# Fitting a minibinder to an Actinomycetes polyketide cyclase

A phenylalanine sits on a helix of this Actinomycetes polyketide cyclase, surrounded by leucine, isoleucine and proline. Together with a nearby loop, it forms a greasy patch bordered by charged side chains.

The target sequence: MSAVSLNRYRFRSVWHVCAPPEAVYEVLSDIANYPRWWPEVRSATRIDDESGELRCRSFLPFDLVVRVRHSIRNQQAGLLRATLSGDLEGFASWEIIGRDGGTDLVFDQEVVVHKALLRRLVLIAKPFFRGNHDLMMRGGLKGLKQQLRIKAASRPD

The starting minibinder, 88 residues long: SDELYRAIVDFLDRYLRENYPDFDYEDEDYKIYMNTIKEAAAIIVEAYYSGLIDEEEFRKSLKLQHKLMVAGFKRIFFDEYDPNFRLD

Co-folded model of the target and the binder:
Amino acid sequence: MSAVSLNRYRFRSVWHVCAPPEAVYEVLSDIANYPRWWPEVRSATRIDDESGELRCRSFLPFDLVVRVRHSIRNQQAGLLRATLSGDLEGFASWEIIGRDGGTDLVFDQEVVVHKALLRRLVLIAKPFFRGNHDLMMRGGLKGLKQQLRIKAASRPD
Amino acid sequence: SDELYRAIVDFLDRYLRENYPDFDYEDEDYKIYMNTIKEAAAIIVEAYYSGLIDEEEFRKSLKLQHKLMVAGFKRIFFDEYDPNFRLD
């Protein structure tokens, strides 16, 4: 098994939020604002209209610095996809599906991890990185729900 | 192998409860966190019993797991981040 295969991860999550898909798309497409609602996203620096750099921190004792470049932004299809580079290399996507009473979100990510400190975890790298991801996504879901409530209350008519 | 696994998990859980007695161990994020610790312990134990790692590697892996557990617990639940954290 190659070193790349040992550091490759696939994640998929399905979320439900009680907000219209348009509001969900608006929040998720604005990567510069992620730190305001997603606790594990510690900072976001805009590079240009299509890309930014995120610094992510969860329970592992190192940050993940990830450049995010939008590759698909299609509100009608409910699809956001970004190419990832830096400490994570691959892609992440949101599929945003309108439902009665809200919106379903499908998060899909496949990455190779280039963080040297993770490689030093050897046998336990996979469970720790997966746990780190799971806690990050839980923080994201809770934050998203709160952000959507704030956004709904503040929306100008 | 099950007995050694349980002993390791019980030790790690007890360590946290003794050092952080006022923490709410019914917290849902704690349960996810502890499942990560349990999965890592199972992997270390299985690797040792299958002969993939020797006793020295086993001991080092357990020490690393304990260190990551304590650092992670502090970081997640008390927002205590050590920028000088070392794995050795």
């Amino acid at each position: 098994m190659s070193a790349v295969s040992l550091n490759r991860y696939r994640f998929r999550s399905v979320w439900h939020v009680c907000a219209p898909p348009e509001a969900v798309y608006e929040v998720l497409s604005d990567i510069a604002n992620y730190p305001r609602w997603w606790p594990e996203v510690r900072s976001a620096t805009r590079i240009d209209d299509e890309s930014g750099e995120l610094r992510c921190r969860s329970f592992l004792p190192f940050d993940l610095v990830v450049r995010v470049r939008h590759s698909i932004r299609n509100q009608q299809a409910g699809l956001l996809r970004a190419t990832l580079s830096g400490d994570l290399e691959g892609f992440a996507s949101w599929e945003i599906i309108g439902r009665d009473g809200g919106t379903d979100l499908v998060f899909d990510q496949e990455v190779v991890v280039h963080k040297a400190l993770l490689r030093r975890l050897v046998l336990i790298a996979k469970p720790f990185f997966r746990g780190n991801h799971d806690l990050m996504m839980r923080g994201g879901l809770k934050g998203l729900k709160q952000q959507l409530r704030i956004k709904a209350a503040s929306r100008p008519d | 192998s099950d007995e050694l696994y349980r002993a390791i998990v019980d030790f790690l859980d007890r360590y946290l409860r003794e050092n952080y007695p006022d923490f709410d161990y019914e917290d849902e994020d704690y349960k996810i966190y502890m499942n990560t610790i349990k999965e890592a312990a199972a992997i270390i134990v299985e690797a040792y019993y299958s002969g993939l790692i020797d006793e020295e590697e086993f001991r080092k892996s357990l020490k690393l797991q304990h260190k990551l557990m304590v650092a992670g617990f502090k970081r997640i639940f008390f927002d205590e981040y050590d920028p000088n954290f070392r794995l050795d």

Every structure here is computed, and each verdict on binding comes from those models, with no measurement behind it.

The binder's second helix lies across that phenylalanine, target Phe128, while its third helix and tail reach the target loop carrying Phe59 and Pro61. All mutations are in the binder. Each variant is compared with the current lead, the best design so far, and because mutations come in pairs, their separate effects remain inferences.

## Around the target's Phe59 loop

Tyr33Arg + Ile53Thr scores far below the starting design. Binder Tyr33 had rested against target Phe59, and Ile53, in a binder loop, against target Leu123; the variant cannot be placed reliably. Putting charged and polar groups against these oily side chains probably costs hydrophobic packing.

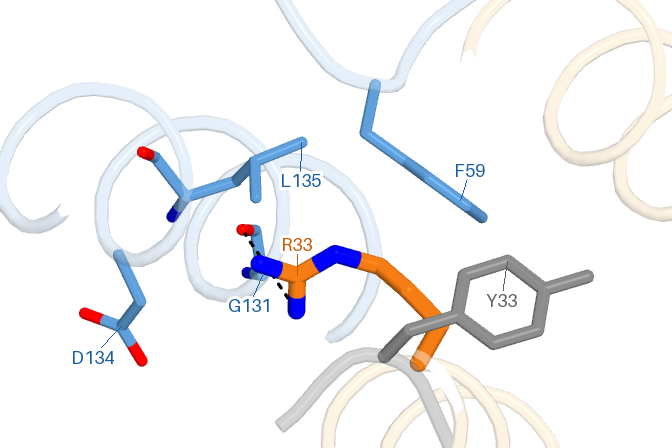
Tyr33Arg beside target Phe59 and Leu135, with the old side chain in gray, the new one in orange and target residues in blue. Here and below, any dashes link polar atoms that lie close in one sampled model; the text follows the consensus of the predictions, so the two can differ.

Gln65Leu + Ile76Tyr is predicted to be harmless but no better, so it is not kept. On the third helix, Leu65 packs against target Phe128, which glutamine only grazed. Tyr76 retains isoleucine's contact with target Phe59, reaches Leu135, and hydrogen bonds to Glu40 and Arg57. Losses elsewhere, including the salt bridge from binder Asp29 to target Lys142, may cancel these gains.

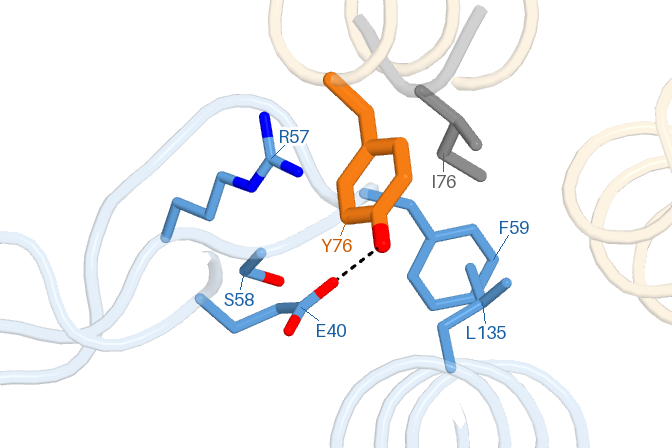
Ile76Tyr among target Glu40, Arg57, Phe59 and Leu135.

Ala40Leu + Arg75Met is predicted to diminish binding sharply, leaving no dependable model of the complex. Binder Ala40 had fitted against target Ile124 and Phe128, where leucine may be too large. Binder Arg75 had hydrogen bonded to the backbone of target Ser58 and Leu60, which methionine's side chain cannot do.

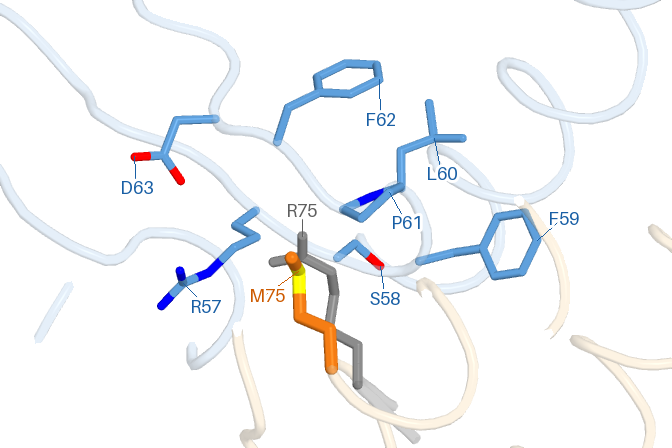
Arg75Met alongside the target stretch from Arg57 to Asp63.

## The second helix and the binder's flanks

With Ile37Gln + Ala40Ile, the modelled interface deteriorates severely. Gln37 gives up isoleucine's contact with target Phe128, and binder Thr36 loses that ring too, although Ile40 adds a contact with target Pro127. A polar side chain beside a bulkier one may keep the helix from settling onto the ring.

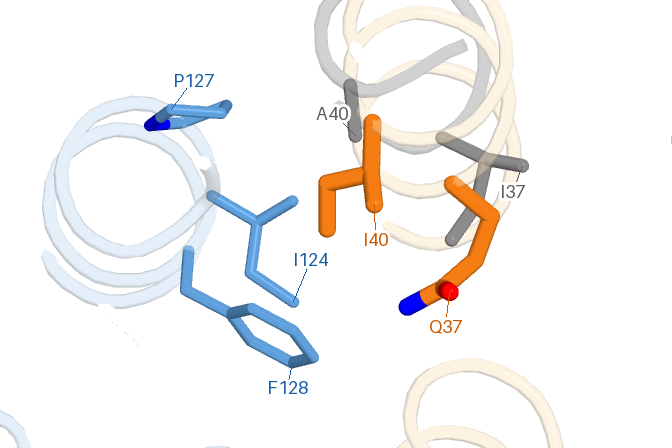
Ile37Gln and Ala40Ile facing target Ile124, Pro127 and Phe128.

Glu39Val + Arg75Phe underperforms heavily in silico. Binder Glu39 had leaned on target Pro127 and Arg75 on the Phe59 loop, but the variant's placement is uncertain. Phenylalanine cannot replace arginine's hydrogen bonds, and valine is less comfortable in a helix than glutamate, so either could contribute.

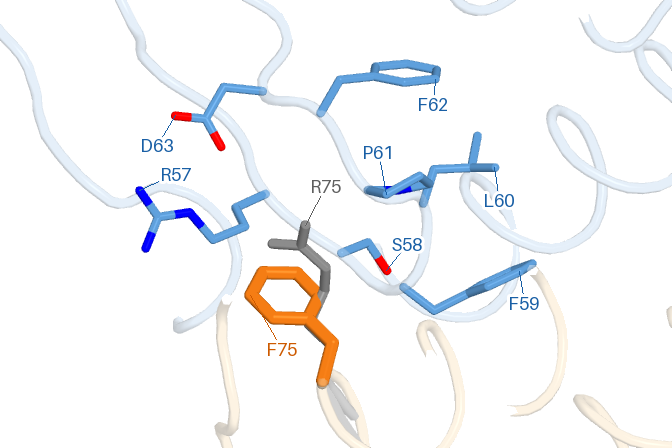
Arg75Phe laid onto the earlier design's pose, near target Arg57, Phe59 and Pro61.

Glu39Thr + Leu87Phe also scores far below the current lead. Alongside the change opposite target Pro127, it alters a tail leucine that had nestled among target Leu117, Arg120 and Leu121. With no trustworthy complex to inspect, the contacts cannot say which mutation is responsible.

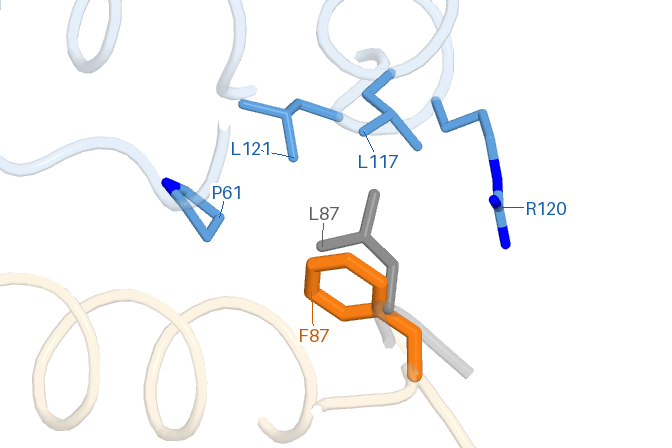
Leu87Phe superimposed on the earlier design's pose, with target Leu117, Arg120 and Leu121.

Tyr33Phe + Tyr81His is predicted to boost binding and becomes the current lead, so both mutations carry forward. Binder Phe33 keeps target Phe59 and adds Leu135, while His81 in the tail only brushes target Arg57, where tyrosine had packed. Dropping the hydroxyl at position 33 plausibly suits those nonpolar neighbours. The gain comes despite some lost contacts, including binder Arg75's hydrogen bond to target Leu60.

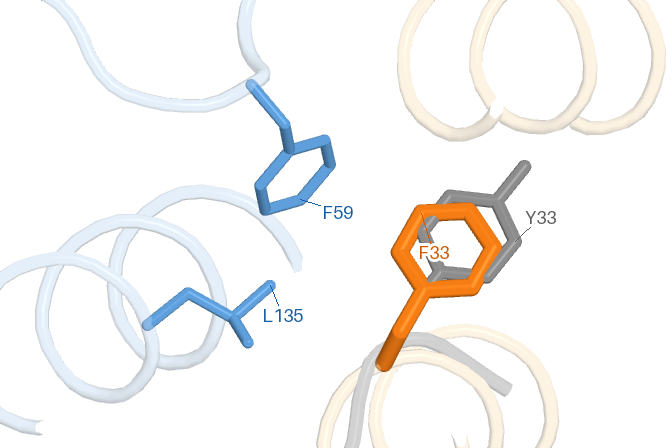
Tyr33Phe next to target Phe59 and Leu135.

## The patch around target Ile124 and Phe128

Ile44Leu + His81Gln underperforms the new lead in silico. Leu44 still meets target Ile124, but Gln81 has no stable partner, and binder Ala47 and Leu64 lose target Leu123 and Ile124, respectively. Leucine's different branching may disturb the neighbouring packing.

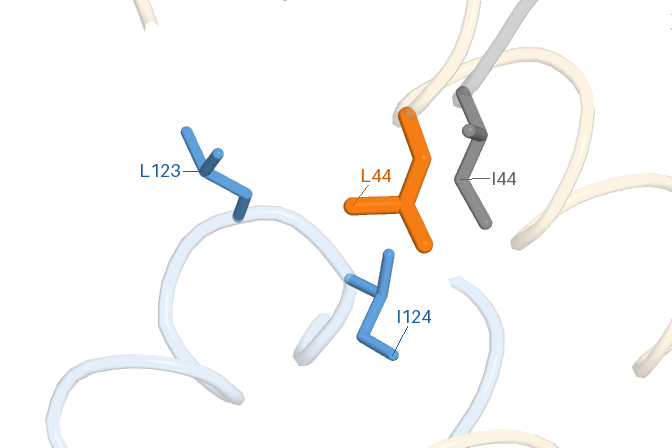
Ile44Leu beside target Leu123 and Ile124.

Thr36Lys + Leu68Asn is predicted to be very harmful, and no convincing bound arrangement emerges. Binder Thr36 had sat against target Phe128 and Gly131, while Leu68 on the third helix spanned target Pro61, Leu121 and Phe128. A long charged chain and a polar amide seem poor matches for this nonpolar surface.

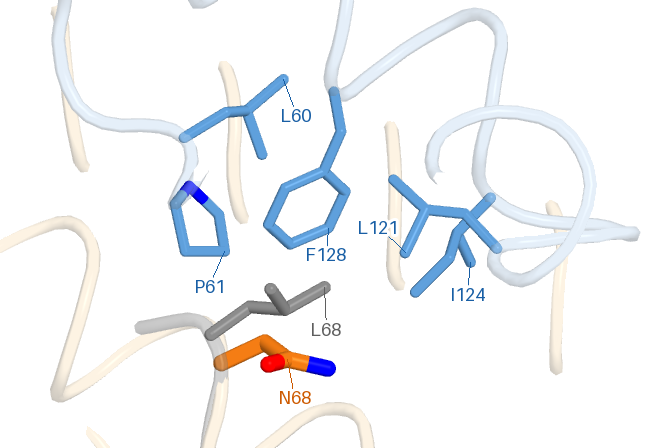
Leu68Asn laid onto the earlier design's pose, among target Pro61, Leu121 and Phe128.

Thr36Met + Leu68Phe scores far below the current lead as well. The same positions facing target Phe128 now carry larger hydrophobic side chains, yet the binder again lacks a reliable placement. Greasiness alone appears insufficient, and shape probably matters too.

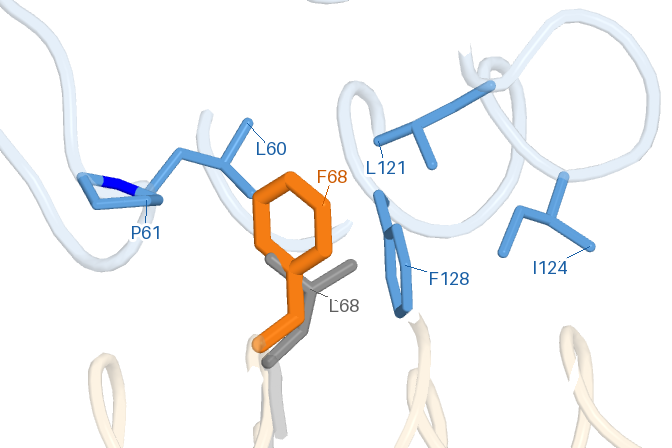
Leu68Phe with target Pro61, Leu121, Ile124 and Phe128.

Ala40Leu + Arg75Tyr brings a steep fall in predicted binding and leaves the complex unresolved. Leucine may again crowd target Ile124 and Phe128. In the current lead, binder Arg75 lies near the like charges of target Arg42 and Arg57, but any relief from removing that repulsion fails to rescue the pair.

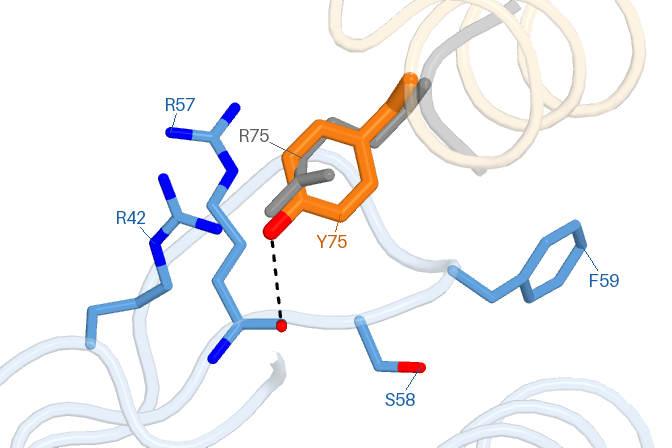
Arg75Tyr near target Arg42, Arg57 and Phe59.

The modelled interface deteriorates greatly with Glu39Gln + Leu68Ile. Binder position 39 only skims target Pro127 before and after. Ile68 keeps target Leu121 and Phe128 but loses Pro61, and binder Leu64 parts from target Ile124. Leucine's shape may be what lets position 68 bridge the target's loop and helical patch.

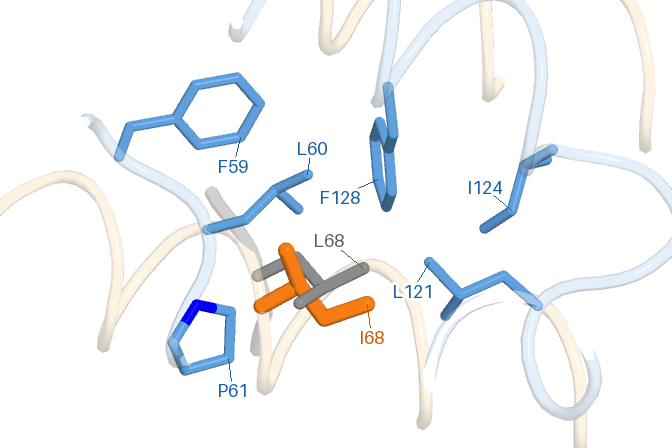
Leu68Ile amid target Pro61, Leu121 and Phe128.

Ala40Pro + His81Tyr underperforms by a wide margin in silico. Pro40 adds target Pro127 to alanine's contacts, and the restored Tyr81 finds no lasting partner. Binder Glu39 gains a salt bridge to target Arg130, but binder Ile32 and Phe33 lose target Leu135, and Thr36 loses target Phe128. Proline, lacking a backbone hydrogen bond donor, may distort the helix.

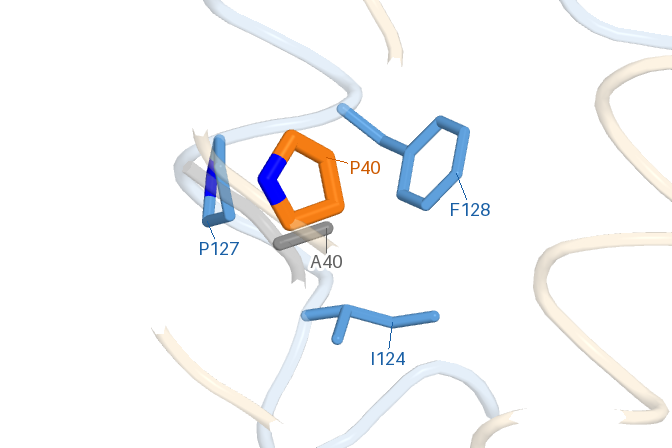
Ala40Pro opposite target Ile124, Pro127 and Phe128.

## The rim and the binder's tail

Ala47Leu + Leu87Asp is predicted to diminish binding drastically, with no credible docked structure. Binder Ala47 had touched target Leu123, where leucine may not fit. Aspartate at 87 could in principle pair with target Arg120, but it would also put a charge against target Leu117 and Leu121.

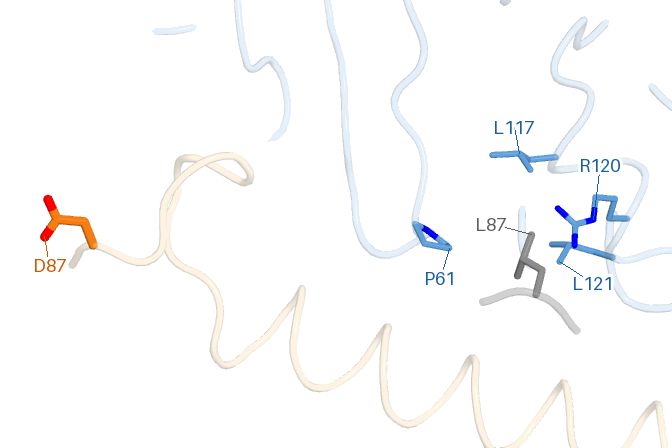
Leu87Asp overlaid on the earlier design's pose, by target Leu117, Arg120 and Leu121.

Glu28Arg + Glu39Arg scores far below the current lead. The two glutamates made only glancing contact with target Arg138 and Pro127, so lost packing hardly explains why the variant cannot be positioned with confidence. Reversing both charges may create repulsion from target Arg138 and Arg130.

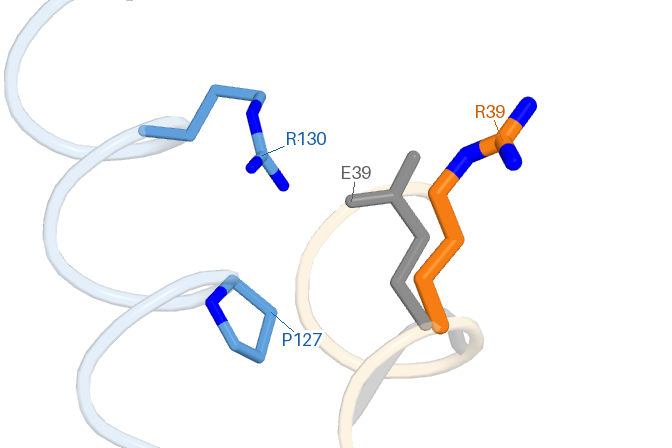
Glu39Arg laid onto the earlier design's pose, near target Pro127 and Arg130.

With Met34Phe + Leu87Phe, the modelled interface improves, and the variant becomes the current lead. Phe87 meets the same target residues as leucine did, Leu117, Arg120 and Leu121, perhaps covering them more fully. Binder position 34 has no persistent target contact either way, so any effect there is probably indirect, and binder Ala47 loses target Leu123. The result casts suspicion on Glu39Thr in the earlier pairing with Leu87Phe, although the backgrounds differ.

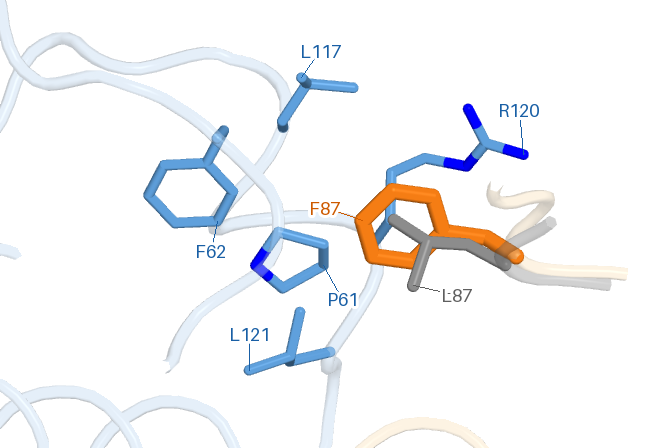
Leu87Phe against target Leu117, Arg120 and Leu121.

Leu68Val + Phe85Tyr is predicted to be harmful. The shorter Val68 keeps target Phe128 but loses Pro61 and Leu121. Binder Tyr85 also leaves target Pro61, merely grazing Arg42, and binder Phe87 loses target Arg120 and Leu121. Packing by the third helix and tail may therefore be interdependent.

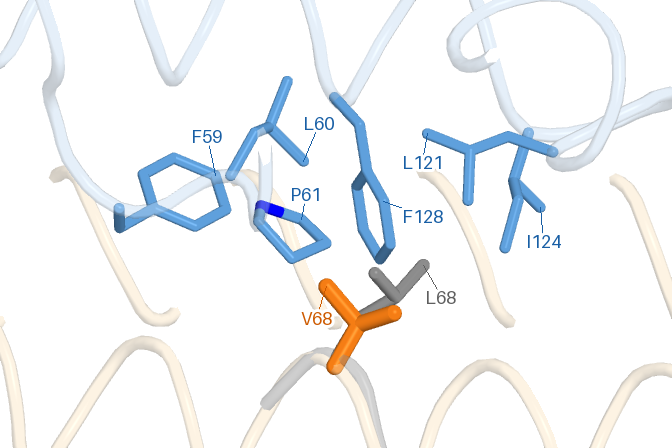
Leu68Val with target Pro61, Leu121 and Phe128.

## The whole interface

The best design overall carries Tyr33Phe + Met34Phe + Tyr81His + Leu87Phe. It far outperforms the start in silico, and its interface is predicted with confidence.

Its sequence: SDELYRAIVDFLDRYLRENYPDFDYEDEDYKIFFNTIKEAAAIIVEAYYSGLIDEEEFRKSLKLQHKLMVAGFKRIFFDEHDPNFRFD

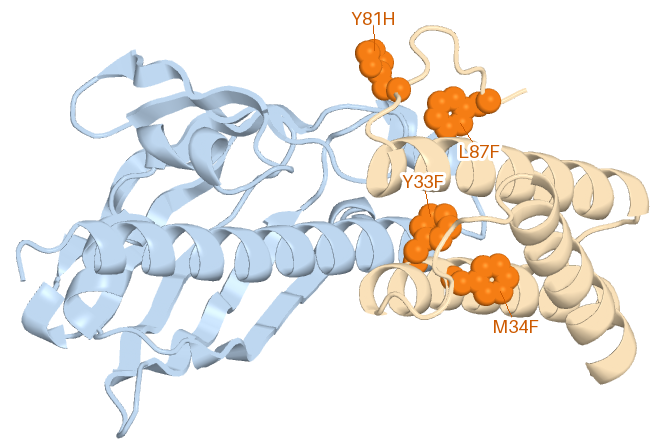
The final complex, with the target in pale blue, the binder in pale orange and side chains that differ from the start as orange spheres.

The predictions favor a closely fitted hydrophobic face. Binder Thr36, Ile37, a small Ala40 and Leu68 surround target Phe128, with leucine at 68 also reaching target Pro61. Binder Ile43, Ile44, Ile53 and Leu64 cover the patch around target Leu123 and Ile124. Phenylalanines suit the flanks: binder 33 on target Phe59 and Leu135, binder 85 on target Pro61, and binder 87 on target Leu117, Arg120 and Leu121.

At the edges, the models favor keeping binder Asp29 opposite target Arg138 and Lys142. They also favor retaining binder Glu39 and Arg75, since every pair replacing either fares much worse, though their final contacts do not explain why. With the caution that no mutation is tested alone, the predictions argue against bulk or proline at binder position 40, reshaping Leu68, adding positive charge near the target's arginines, and placing polar groups on its hydrophobic patch.